A methionine on a helix of the target, with asparagines, an aspartate and a threonine around it, made a small hydrophobic patch in a largely polar site. The target was a transcriptional repressor from Hornefia, possibly a single domain of it, and the starting design was a 65-residue minibinder. Every structure and binding outcome here was computed, and none was measured.

Target sequence: MTKYARKIAQIVDGSNDHLTAEQIFLRMKKEYPGIVLASVYNNLNMLCDTGRVRRLLIEGSPDRFDKTLRHDHVVCNVCGKLSDFKFRDLTREIEEELGGSIESYDLKINYICPECRRAMKKNQNNS

Starting binder: NRPYEFYFEFVEYVEERLGEPGDDEEEFFARFDWRELNRRARSERERRRLAERLYRELEEFKRRR

The predicted pose of the binder on its target:
């Protein structure tokens, strides 16, 4: 992810308003004075395609951008640490398999984090 | 249905080699029609070859600055 895409996502996630690309652009310029509008659109379109941002189409008005309701997590089964994770939006794949539309999903992934995996090997027989 | 999927793929390609794209990379990215490039590169092989070409162009763009 680019630094612009990450910051744009933060702006959308932190807003209770449905922002236009121009409103997002003006906020980005405060931190990145050299940013051009094309970069904002490239990153917004990518964020929409990957399911991190939702596009709202309003007839006769500029598109608006909103946060998604989806909340993905990874959980280490050894230390219990919960972390947010940035999966692409799987809605289309899920709807195809299900044979119908869904309202939302949450993805929780159980794994063993690298730190715990390393510690387990150090404390175990090295055979 | 995902007209910016190739842009996402190329950003990952750059990130794997240079780390997080910064201001220079974003300026380079802004010069392209990513929807058109996505439409034109139809296979994984074509997308990989296009990414390799664009990466060489990115290196040249950065060298001239």
């Amino acid at each position: 992810m680019t630094k612009y895409a990450r910051k744009i996502a933060q702006i959308v996630d932190g807003s209770n308003d449905h922002l236009t690309a121009e409103q997002i652009f003006l906020r980005m310029k405060k931190e990145y004075p050299g940013i051009v509008l094309a970069s904002v659109y490239n990153n917004l379109n990518m964020l929409c395609d990957t399911g991190r941002v939702r596009r709202l189409l309003i007839e006769g008005s500029p598109d608006r951008f909103d946060k998604t309701l989806r909340h993905d997590h990874v959980v280490c089964n050894v230390c219990g640490k919960l972390s947010d994770f940035k999966f692409r939006d799987l809605t289309r794949e899920i709807e195809e398999e299900l044979g119908g539309s869904i309202e939302s999903y949450d993805l929780k992934i159980n794994y063993i984090c690298p730190e715990c995996r390393r510690a387990m090997k150090k404390n175990q027989n090295n055979s | 249905n995902r007209p910016y999927e190739f842009y996402f793929e190329f950003v990952e390609y750059v990130e794997e080699r240079l780390g997080e794209p910064g201001d220079d990379e974003e300026e380079f990215f802004a010069r392209f029609d990513w929807r058109e490039l996505n439409r034109r590169a139809r296979s994984e092989r074509e997308r990989r070859r296009l990414a390799e070409r664009l990466y060489r162009e990115l290196e040249e763009f950065k060298r001239r600055r």

In the starting model, binder Y7 and F8 in the first helix lay against that methionine, target M46. Binder E20, D23 and E26 faced the target's N-terminal stretch, around T2, K3, Y4 and R6. Each variant was made from the current lead, initially the starting design, and compared with it.

## Variant 1: E26I

Binder E26, in the second helix, hydrogen-bonded to target T2 and N43 and rested against target T2 and Y4. With isoleucine in its place, predicted binding was far weaker. The variant could not be placed reliably on the target, so its contacts were unknown. A branched hydrocarbon probably suited these polar surroundings poorly. The starting design remained the current lead.

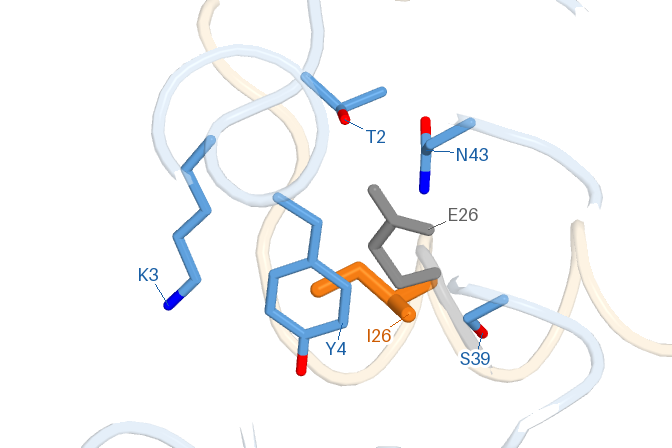
E26I laid onto the earlier design's pose, with the old side chain gray, the new one orange, and target T2, K3, Y4, S39 and N43 blue. Throughout, dashed lines are the polar contacts of just the one model drawn; the text goes by what most predictions agree on, which may be fewer bonds.

## Variant 2: E26D

Aspartate kept the charge of binder E26 but shortened the side chain that reached target T2 and N43 by one methylene. Predicted binding fell sharply, and the substitution was dropped. No dependable binding geometry emerged. Negative charge alone was apparently insufficient, which suggested that reach mattered here.

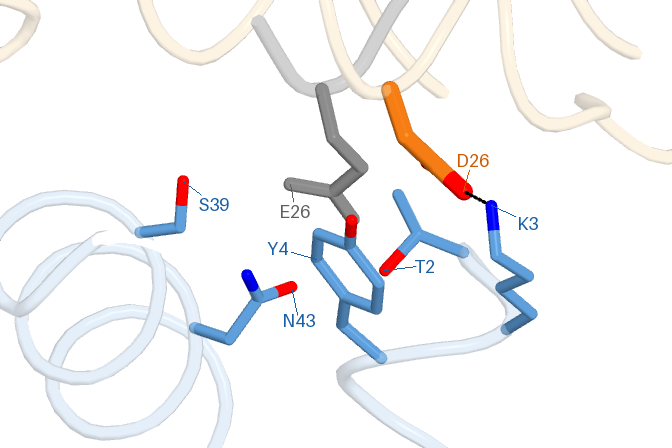
E26D with target T2, K3, Y4, S39 and N43.

## Variant 3: Y4T

Threonine replaced binder Y4, a residue of the opening loop that lay against target N45, hydrogen-bonded to it, and bonded through its own backbone to target D49. The variant was predicted to bind much more weakly and was set aside. Its position on the target was uncertain. Threonine retained a hydroxyl, so the likelier loss was the broad surface of the aromatic ring.

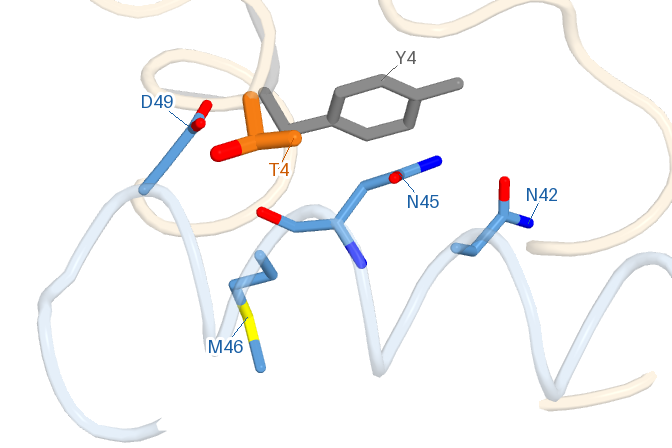
Y4T laid onto the earlier design's pose, with target N42, N45, M46 and D49.

## Variant 4: N1Q

The binder's first residue, N1, had no consistent contact with the target and was lengthened to glutamine. Predicted binding was stronger, and this variant became the current lead.

Q1 made no lasting contact either. Nearby, binder Y4 left target N45 and lost its backbone hydrogen bond to D49, settling against target D49 and T50 instead. Binder D23 also gained contact with target G34. The opening loop may have shifted, but the contacts did not clearly explain the gain.

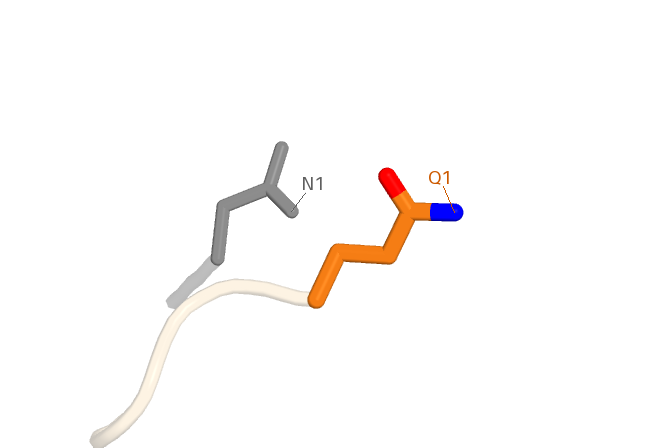
N1Q with the old binder laid onto the new pose and no target residue near enough to draw.

## Variant 5: E27V

Binder E27, in the second helix, leaned on target V36. Changing it to valine weakened predicted binding, so glutamate stayed. V27 still touched target V36, while binder A30 lost contact with target N42. Pairing two valines brought no evident benefit, perhaps because a β-branched residue is less comfortable in a helix.

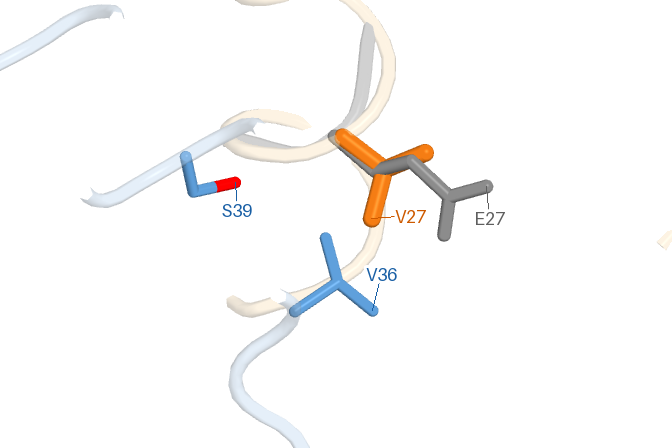
E27V with target V36 and S39, the old binder laid onto the new pose.

## Variant 6: Y4W

In the current lead, binder Y4 sat against target M46, D49 and T50. Substituting tryptophan strengthened predicted binding, and Y4W was carried forward alongside N1Q.

W4 spread across target N42, N45, M46 and D49 and hydrogen-bonded to D49, although binder A30 lost contact with target N42. The larger indole probably covered more of the target helix while offering its NH to the aspartate. Together with Y4T, this pointed to a preference for a large aromatic side chain.

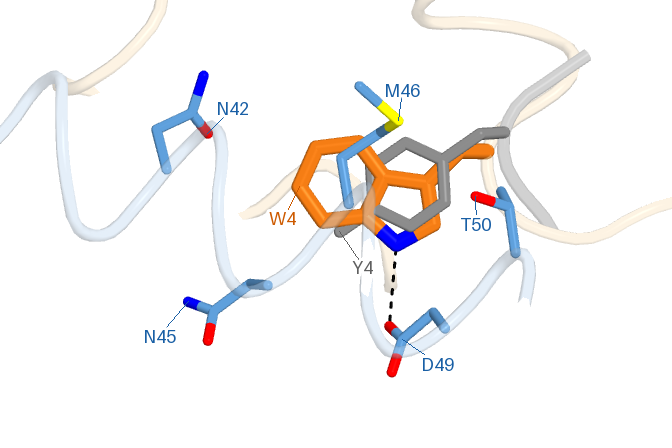
Y4W with target N42, N45, M46, D49 and T50.

## Variant 7: W34V

Binder W34, in the third helix, only grazed target N42. Valine here gave far weaker predicted binding and was not kept. The complex had no reliable modelled arrangement. So faint a contact hardly explained the loss, and the tryptophan may instead have helped hold the binder's helices together.

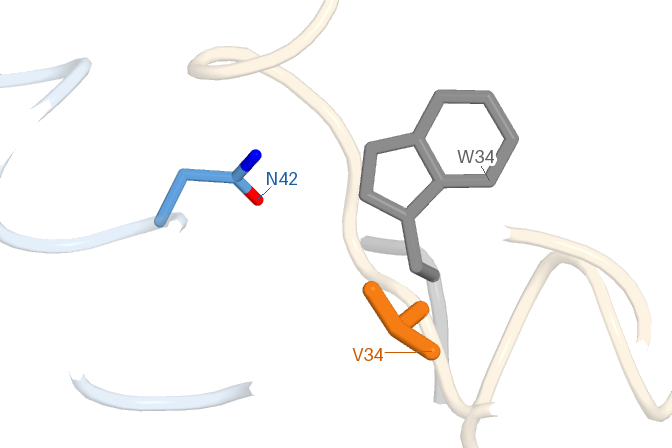
W34V laid onto the earlier design's pose, with target N42.

## Variant 8: D23Y

Tyrosine was introduced at binder D23, a second-helix residue that hydrogen-bonded to target Y4 and touched target G34. Predicted binding dropped steeply, leaving the current lead unchanged.

Y23 found no stable partner on the target. Binder E26 lost its backbone hydrogen bond to target S39, binder E27 left target V36, and binder W4 traded target N42 for T50. The bulky ring probably could not fit where the short carboxylate had, disturbing the seating of the second helix.

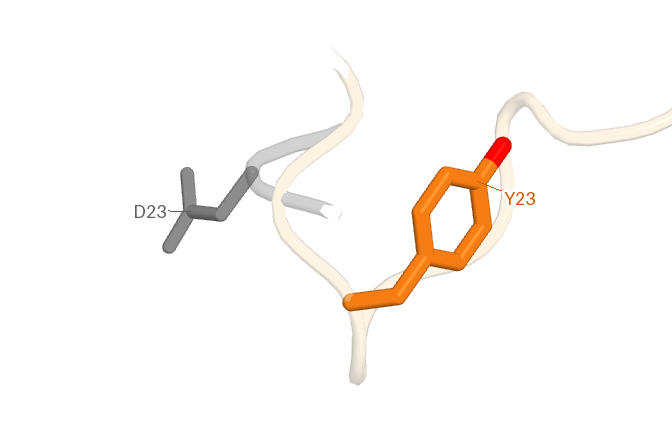
D23Y with the old binder laid onto the new pose and no target residue within drawing distance.

## Variant 9: A30D

Binder A30, further along the second helix, rested on target A38 and was changed to aspartate. The result was much weaker predicted binding, and alanine was retained.

D30 hydrogen-bonded to target S39 and N42 and lay against S39. Binder D23 gained a salt bridge to target K3, and binder E26 bonded to the backbone of target Y4. However, binder W4, E20 and D23 lost their packing against target N42, K3 and G34, respectively. The new polar bonds may not have repaid that disruption or the cost of stripping water from a carboxylate.

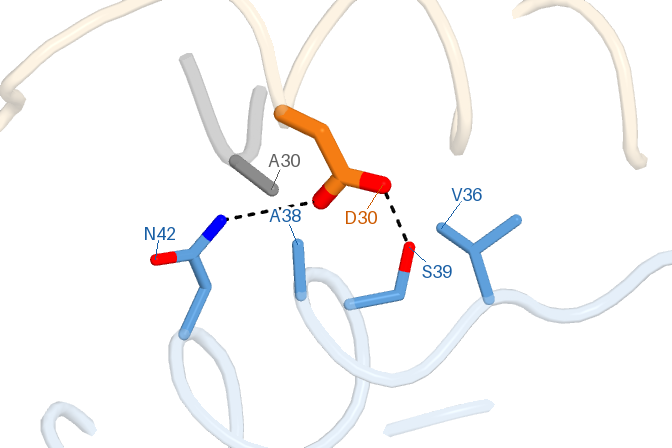
A30D with target V36, A38, S39 and N42.

## Variant 10: E26I

Isoleucine was tried at binder position 26 again, now with N1Q and Y4W present. E26 hydrogen-bonded to target T2 and N43, touched target T2 and Y4, and bonded through its backbone to target S39. Predicted binding was again far weaker, and the variant was discarded.

This time the contacts could be read. I26 lay against target T2, K3 and Y4 but made no hydrogen bonds. Binder W4 gained contact with target T50, as did binder R35 with target D49. Nonpolar packing seemed inadequate in this polar spot, and β-branching may also have disturbed the backbone bond.

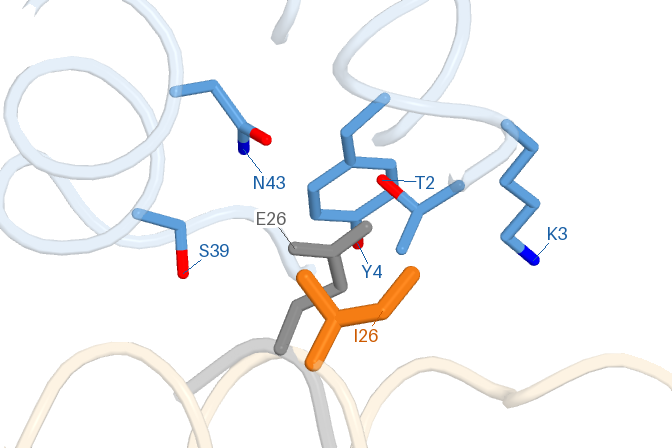
E26I with target T2, K3, Y4, S39 and N43.

## Variant 11: P21D

Binder P21, in the loop between the first two helices, lightly brushed target T2 and K3. Aspartate at this position weakened predicted binding greatly, so proline remained.

D21 pressed against both target residues and hydrogen-bonded to the K3 backbone. Binder E26 gained a bond to the backbone of target Y4 and binder F29 met target T2, while binder D23 left target G34. These mostly added contacts did not account for the result. Proline's rigidity may have held the loop in a useful shape.

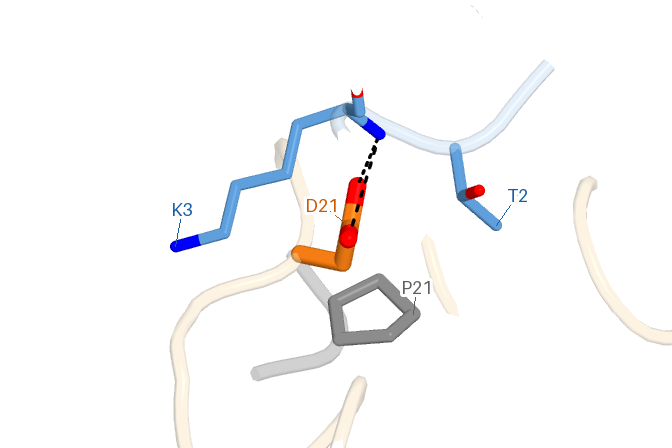
P21D with target T2 and K3.

## Variant 12: A30T

Threonine took the place of binder A30, which touched target A38. Predicted binding was essentially unchanged, and the current lead stood. T30 kept the A38 contact and also reached target S39. The position seemed to have room for a slightly larger neutral group, making charge a likelier problem than size in A30D.

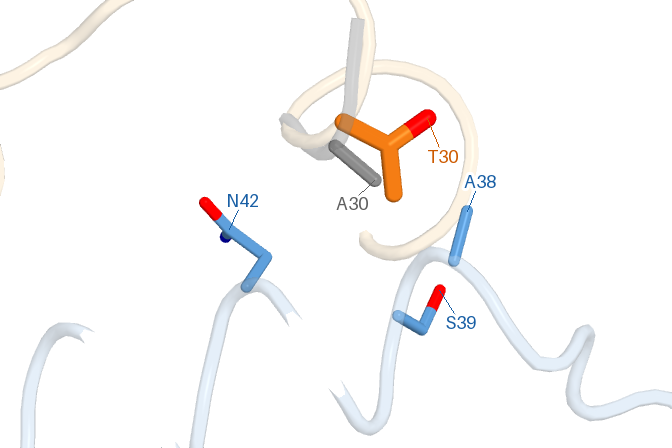
A30T with target A38, S39 and N42.

## Variant 13: F29A

Binder F29, in the second helix, made only glancing contact with target T2 and N42. Trimming it to alanine produced a large fall in predicted binding, and the substitution went no further. A29 still skimmed target N42, but binder E26 no longer packed against target T2. The ring may have supported the binder's fold and thereby positioned E26.

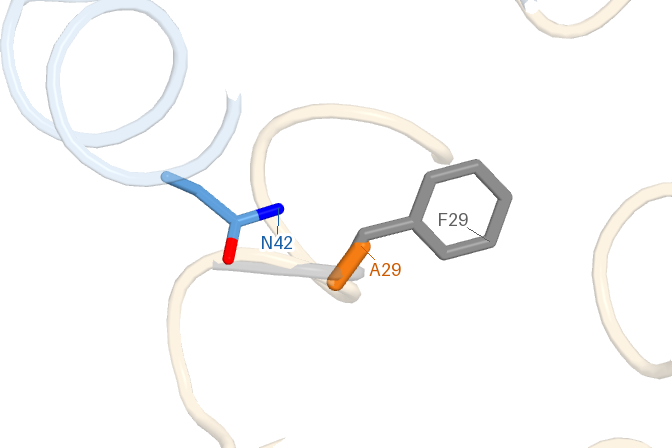
F29A with target N42, the old binder laid onto the new pose.

## Variant 14: E26H

Histidine was substituted for binder E26, the hydrogen-bonding partner of target T2 and N43, which also contacted target Y4 and S39. Predicted binding stayed about level, and glutamate was kept.

H26 preserved the packing against target T2 and Y4 and the backbone bond to S39, but not the bonds to T2 and N43. Binder E20 exchanged its salt bridge to target R6 for contact with target T2 and a bond to the K3 backbone, while binder V11 left T2. Neither the charge nor the side-chain hydrogen bonds at position 26 therefore appeared indispensable. Histidine may have served because it is polar, unlike isoleucine, and reaches further than aspartate.

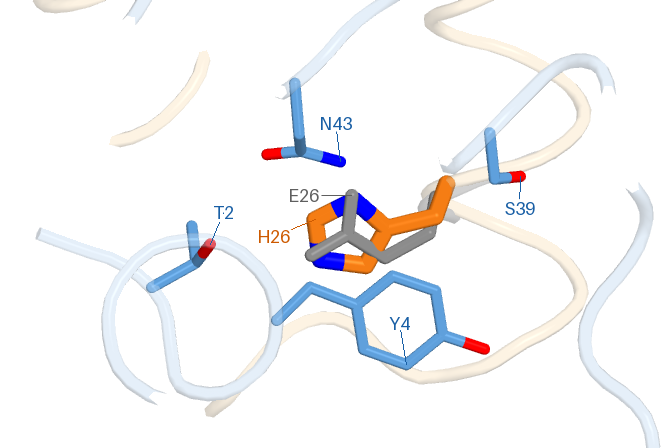
E26H with target T2, Y4, S39 and N43.

## Variant 15: F8I

Binder F8, in the first helix, covered target M46 and T50. When it became isoleucine, predicted binding was much weaker, so the current lead kept phenylalanine.

I8 touched the same target residues, yet binder W4 lost its contact with target M46 and bonded to target D49 through its backbone instead of its side chain. Binder R2 gained packing and a hydrogen bond with D49, and binder D23 left target G34. The phenyl ring probably helped seat W4, a role that hydrophobicity alone could not fill.

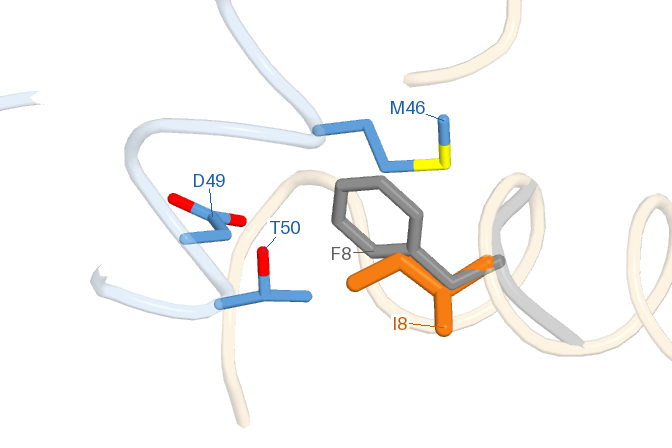
F8I with target M46, D49 and T50, the old binder laid onto the new pose.

## Variant 16: F8G

Glycine removed the side chain with which binder F8 met target M46 and T50. Far weaker predicted binding followed, and this substitution was also dropped. G8 scarcely reached M46, and binder R2, W4 and D23 changed contacts just as in F8I. The shared pattern supported the idea that the ring organised this patch, and glycine may additionally have loosened the helix.

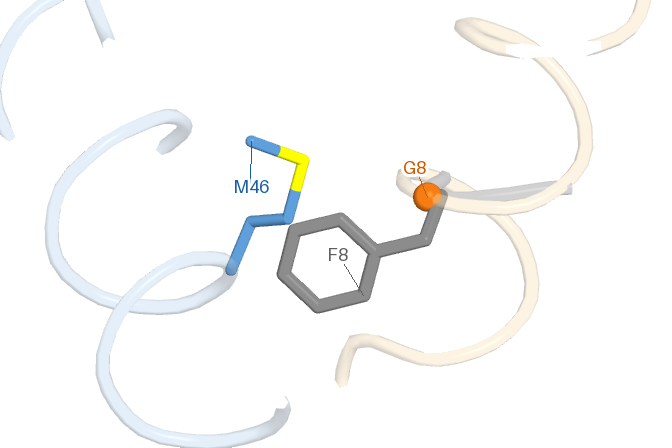
F8G with target M46, the old binder laid onto the new pose.

## The resulting design

The best design overall was variant 6, carrying N1Q and Y4W. Its predicted binding was far stronger than that of the starting design, and its interface was modelled with confidence.

Final binder: QRPWEFYFEFVEYVEERLGEPGDDEEEFFARFDWRELNRRARSERERRRLAERLYRELEEFKRRR

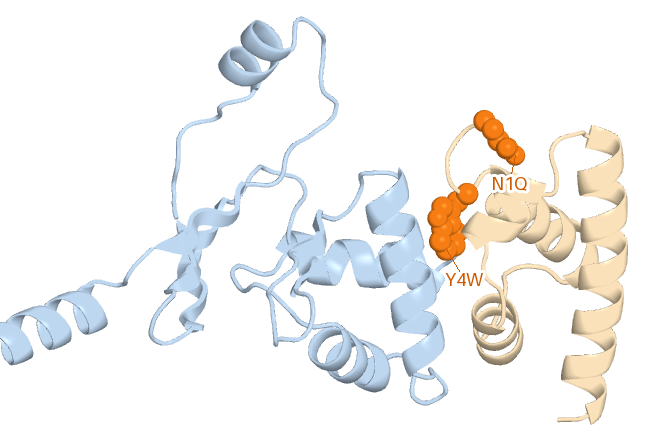
The whole final complex, with the target pale blue, the binder pale orange, and the side chains changed by N1Q and Y4W as orange spheres.

The predictions favored aromatic cover for the helix around target M46. That meant tryptophan at binder position 4, hydrogen-bonded to target D49, and phenylalanine at position 8, alongside the untested Y7. Toward the target's N-terminus, they favored a polar side chain of sufficient reach at binder position 26, either glutamate or histidine, and the short aspartate over tyrosine at 23. Position 30 suited a small neutral residue. Glutamate was preferred to valine at 27, and glutamine to asparagine at 1, the latter for unclear reasons. Salt bridges from binder E20 to target R6 and from binder R35 to target D49 were present in the model but never tested directly.

The changes to avoid, according to the predictions, were removing the rings at binder positions 4 and 8, placing isoleucine or aspartate at 26, and adding a negative charge at 30, even when it brought new hydrogen bonds. They also favored keeping binder P21, F29 and W34, which hardly touched the target but probably maintained the shape that the binder presented to it.